Student: Which surface of the target, a diguanylate cyclase from Gammaproteobacteria, does this 66-residue minibinder cover?

Target: MQYVTTPPLSLIAIDLDHFKAINDQYNHQVGDAVLKEFVHLVQKLLRPSDLLSRTGGEEFAVLLPDTDLEEAGQIAERLRQRLEHCVLAVERQQIRVTISLGVAQYHHPNETIKDWFNSADTLLYRAKRNGRNRVEVEPH

Starting binder: QDAWDAFEELAEDSVKNGDSEEEFRRKARELAERFKDDGDDDDDDALLQLFALIAFAIYLVLLRRR

Tutor: The site spans several strands, a neighboring helix and the loops around them. All structures and binding outcomes here come from computation, not measurement.

Student: Which way does L50I/L53Q, in the binder's third helix, shift affinity?

Tutor: The starting binder has no reliable placement on the target, so neither leucine has known partners. Predicted affinity shifts downward. The mutant can't be placed either, so contacts offer no explanation. The start remains our baseline, the best design so far.

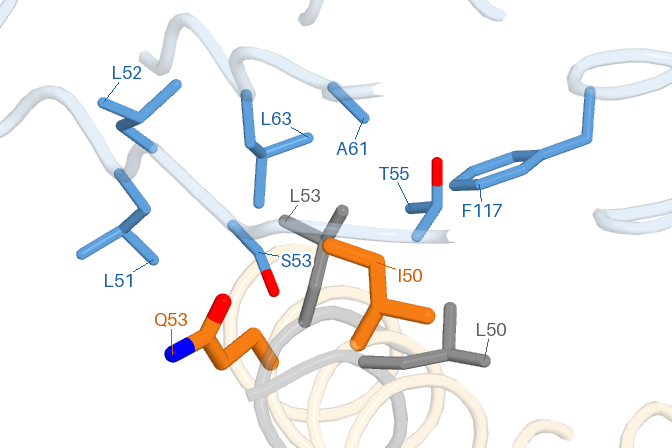
L50I and L53Q, with old side chains gray, new ones orange and target residues, including L51, T55, L63 and F117, blue. In every panel, a dashed line is a polar contact in that particular model; the discussion ignores those that don't recur across predictions.

Student: Does R25Y/A57S/V61I, in the second and third helices, retain, exceed or fall short of the baseline's binding?

Tutor: It is predicted to fall short. With no dependable contacts before or after, I can't single out a mutation.

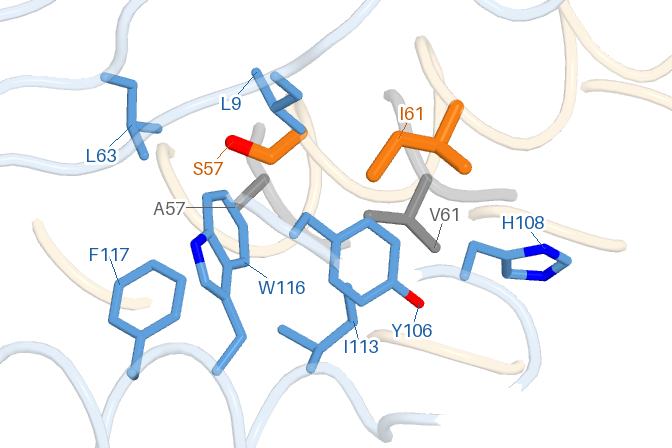
A57S and V61I near target L9, L63, Y106 and W116.

Student: Is the binder improved by Q1E/R25P/L50A?

Tutor: It appears not; predicted binding is about the same. Proline often disrupts helices, but neither version settles on the target, so this says little about what position 25 tolerates.

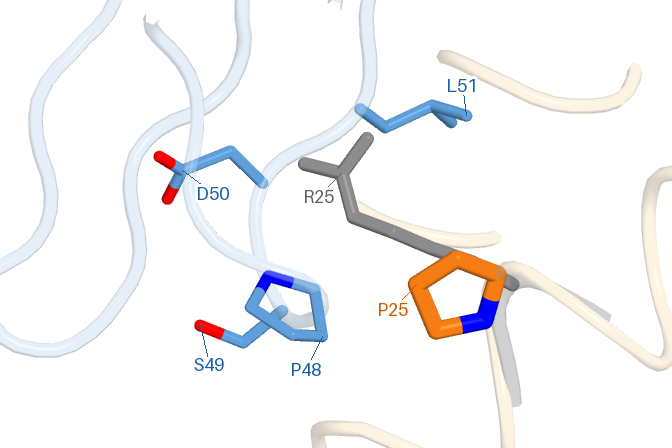
R25P near target P48, S49, D50 and L51, with the old binder laid onto the new pose.

Student: Would ordering Q1D, at the binder's tip, give me a better binder?

Tutor: No, an equivalent one is expected. The loop gains a negative charge, and the binding position stays uncertain.

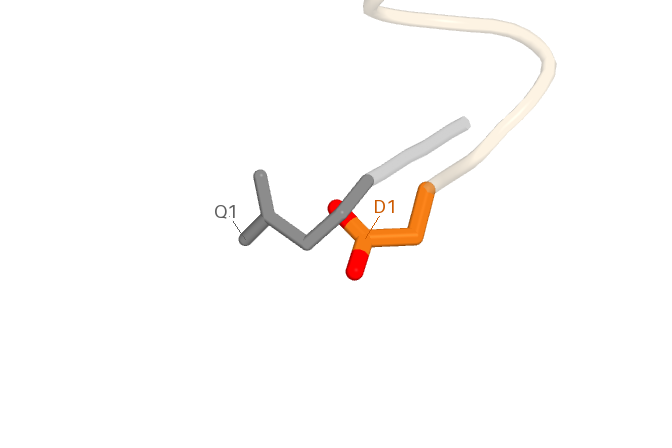
Q1D, with the old binder laid onto the new pose and no target residue close enough to draw.

Student: I'm thinking about D13E/D38E/I58K, in the first helix, a loop and the third helix. Worth it?

Tutor: Not for binding; no change is expected. Two acids lengthen and a hydrophobic residue becomes charged, still without a clear docking position.

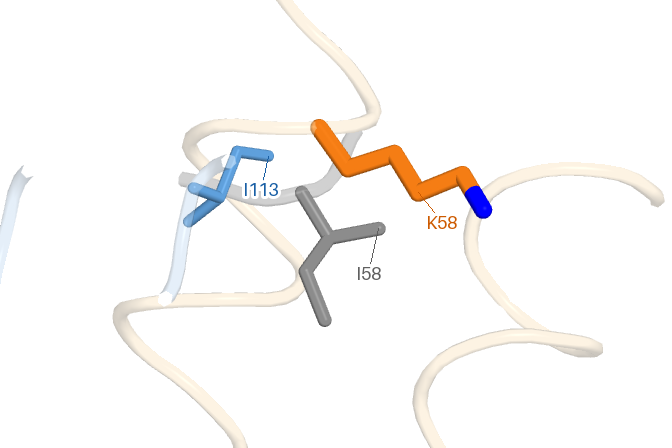
I58K beside target I113.

Student: In which direction does I58Y/R64A, both in the third helix, move affinity?

Tutor: Upward, the predictions say, and the binder now has a defined pose. Its Y58 rests against target I113, while A64 grazes target T6 and H108. The ring may supply useful hydrophobic contact, or removing arginine may relieve crowding; the two aren't separated. This mutant becomes the baseline.

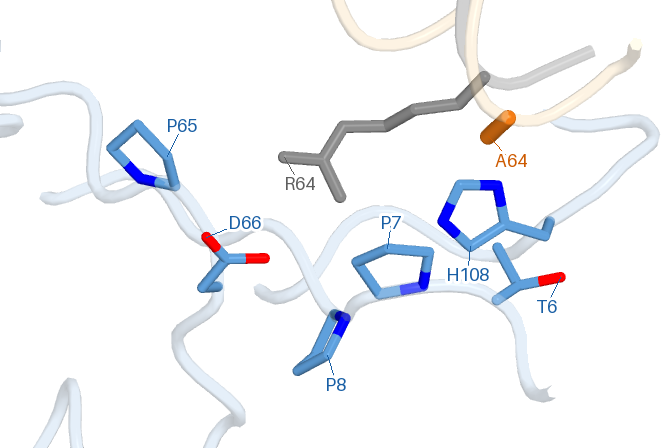
R64A near target T6, P7, P65 and H108.

Student: Binder R25 hydrogen-bonds to the backbone of target P48, S49 and D50. Does R25L match, beat or trail the baseline?

Tutor: It trails in predicted binding. Leucine only brushes target L51, and its side chain cannot donate hydrogen bonds. That loss probably outweighs new contacts elsewhere, from binder W4 to target K114 and binder Q49 to target R54.

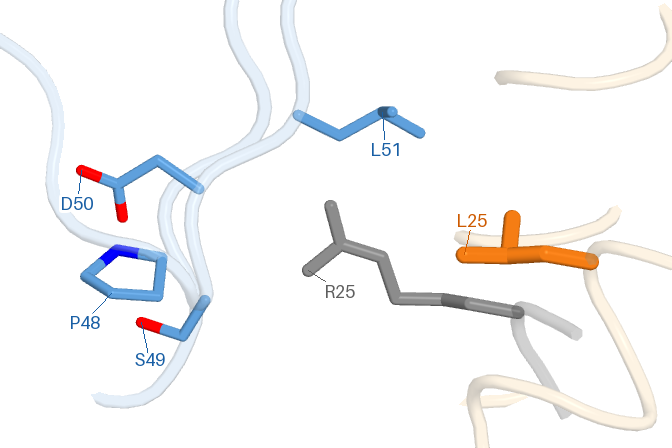
R25L beside target P48, S49, D50 and L51.

Student: Does Q49M/L50K/L53E improve things? Binder Q49 has a backbone hydrogen bond with target S53, L50 touches target T55, and L53 nestles among target L51, S53, L63 and F117.

Tutor: Apparently not; predicted binding worsens sharply, and the defined pose disappears. Putting glutamate into that largely hydrophobic patch is a plausible cause, though the other mutations may contribute.

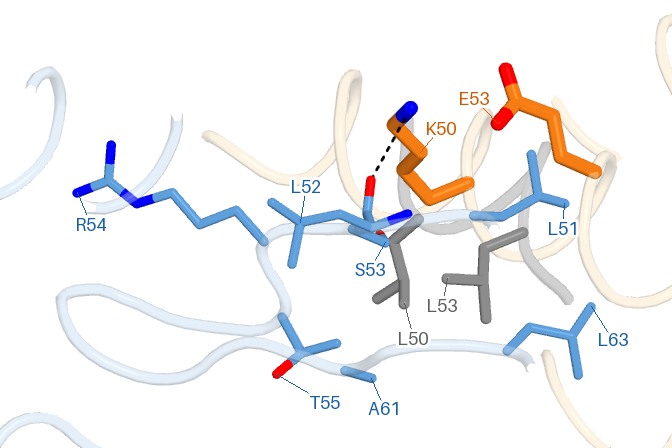
L50K and L53E near target L51, S53, T55 and L63.

Student: Would L53R/A57L be a better binder to order? It changes that same leucine, plus A57, which lies against target L63 and W116.

Tutor: No, a far worse one is predicted, with no reliable placement. Arginine may bury a charge, and leucine may be too large for alanine's space. Either could disrupt the fit.

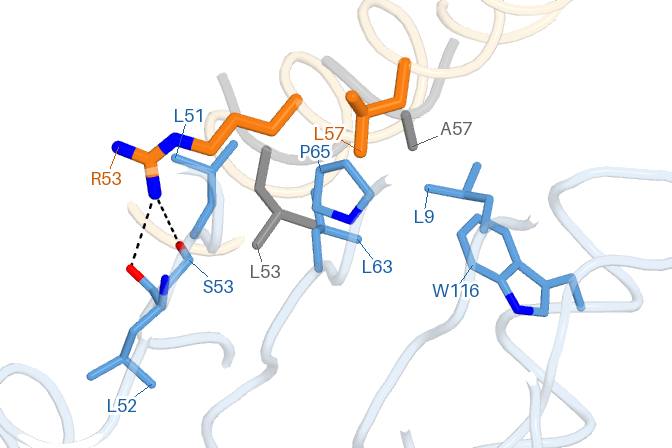
L53R and A57L near target L51, S53, L63 and W116.

Student: Is L50D/L53M/I54V worth trying? Besides those leucines at target T55 and the hydrophobic patch, it replaces I54, which leans on target F117.

Tutor: Probably not; binding is predicted to fall steeply, and the pose again becomes uncertain. Aspartate and valine both favor helices less than the residues they replace, and methionine may fit differently, but no single cause is isolated.

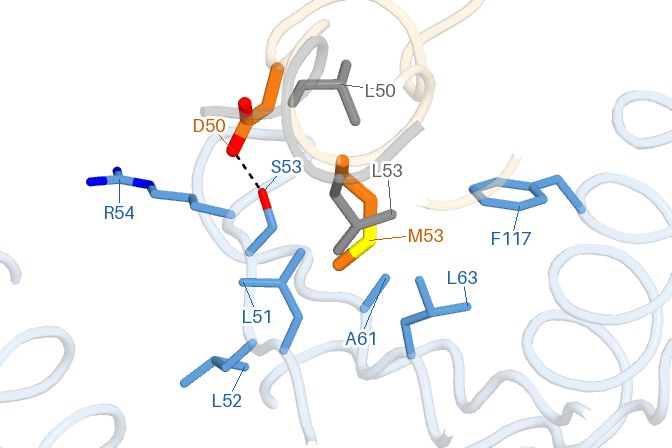
L50D and L53M near target L51, R54, L63 and F117.

Student: Which way does affinity go with L50R/I54G/V61I? In the baseline, L50 meets target T55, I54 meets F117, and V61 meets Y106 and I113.

Tutor: Upward, by a large predicted margin. Binder R50 lies along target F117, hydrogen-bonds to N118 and forms a salt bridge with D121. G54 scarcely reaches target I113 and F117, while I61 contacts target L9, Y106 and H108. Binder W4 also gains target I113, and A64 gains P7, though R25 loses its bond to target P48 and F56 loses P65. An unfavorable approach between binder E21 and target D66 disappears too.

Arginine's long stem and charged tip seem suited to an aromatic ring beside an acid, and glycine may let the helices sit closer. The credit belongs to the combination, and all three mutations enter the baseline.

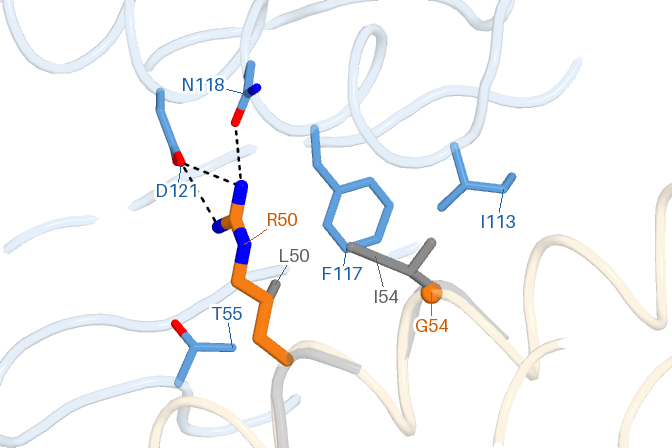
L50R and I54G near target I113, F117, N118 and D121, with the old binder laid onto the new pose.

Student: Binder A46 only skims target T55 and G56. Does A46Y retain, exceed or fall short of the baseline's binding?

Tutor: It is predicted to exceed it. Tyrosine hydrogen-bonds to target R54 and spreads over R54, T55, G56 and G57. Glycines leave backbone accessible, so the ring probably covers surface that alanine cannot reach. Although binder R65 loses a hydrogen bond to target Y106, A46Y is carried forward.

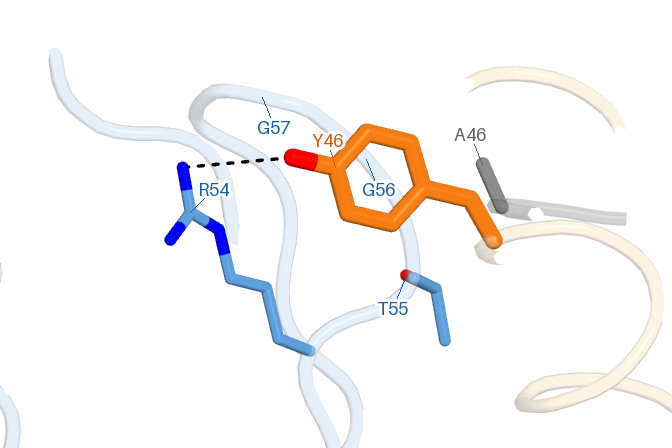
A46Y beside target R54, T55, G56 and G57.

Student: Is the binder improved by E33A/L63K? These sit in its second and third helices, without lasting target contacts.

Tutor: It appears not; modelled binding hardly changes. The replacements don't engage the target either, which may be why. Binder R50 loses its hydrogen bond to target N118, suggesting that bond is dispensable. The baseline stays.

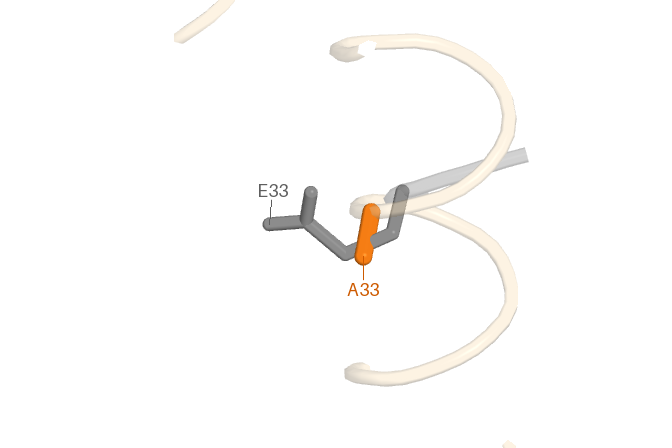
E33A, with no target residue close enough to draw.

Student: Would ordering F7L/E21K/R25L get me something better? Binder F7, in the first helix, and E21, in the second, have no consistent target partner, while R25 now rests on target L51.

Tutor: No, a much worse binder is predicted. None of the new residues holds a target contact, and binder R65 loses its hydrogen bond and packing with target P109. Changes within the binder's own fold might be responsible, but the contacts don't fully explain so large a drop.

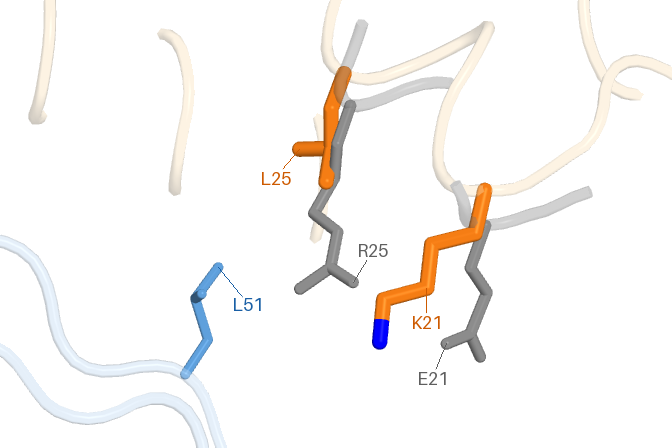
E21K and R25L with target L51.

Student: What about R25L/F35L/F56Y? R25 touches target L51, F35 in the second helix has no steady target partner, and F56 touches target L51 and L63. Worth it?

Tutor: Not for binding; no change is expected, so the baseline stands. Y56 keeps phenylalanine's partners, L35 stays off the target, and L25 grazes target L51. This suggests R25L alone doesn't explain the previous drop. Arginine may matter less in this baseline, where it lacks its earlier hydrogen bonds, although the accompanying mutations could be compensating.

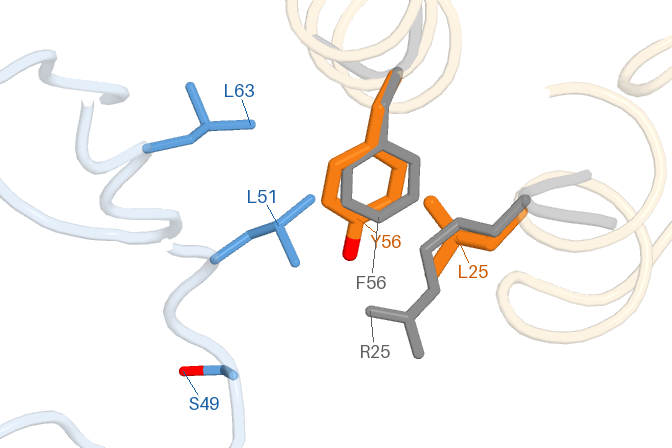
R25L and F56Y near target S49, L51 and L63.

Student: Which way does R25M/R50Y/A57L shift affinity? R25 contacts target L51, R50 engages F117, N118 and D121, and A57 sits against L63 and W116.

Tutor: Far downward in the predictions, leaving no trustworthy pose. Tyrosine cannot make arginine's salt bridge, and leucine may again crowd position 57. Both mutants containing A57L fare badly, but neither tests it alone.

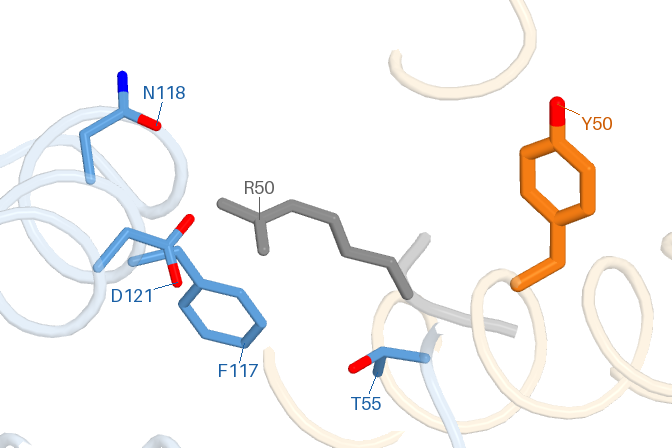
R50Y near target T55, F117, N118 and D121, with the mutant laid onto the earlier design's pose.

Student: Which design comes out best overall?

Tutor: The one carrying A46Y/L50R/I54G/I58Y/V61I/R64A. It has a confidently modelled interface and far better predicted binding than the start.

Its sequence: QDAWDAFEELAEDSVKNGDSEEEFRRKARELAERFKDDGDDDDDDYLLQRFALGAFAYYLILLARR

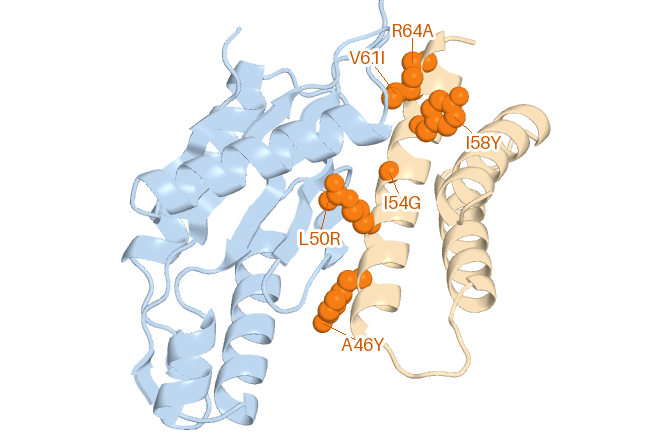
The final complex, with the target pale blue, the binder pale orange and side chains that differ from the start as orange spheres.

Student: So what does this target want from a binder?

Tutor: The predictions favor a helix with a hydrophobic center and polar contacts toward its ends. In the center, binder L53, F56 and a small A57 cover the patch formed by target L51, L63, W116 and F117; tyrosine also seems acceptable at 56. Further along, binder Y58 and the first helix's W4 meet target I113, L60 meets P65, I61 meets L9, Y106 and H108, and A64 meets P7. Binder R65 bonds to the backbone of target P109.

At the other end, they favor tyrosine at binder position 46 over the target's glycine loop, the only gain traced to a single mutation. They also favor arginine at 50 reaching target D121, together with glycine at 54. Arginine at 25 seems worth keeping wherever it can bond to the target's backbone.

They argue against charge at binder position 53 and bulk at 57, though both warnings come from mutants with several changes. Mutations away from the interface bring no predicted gain here, and shouldn't be assumed harmless.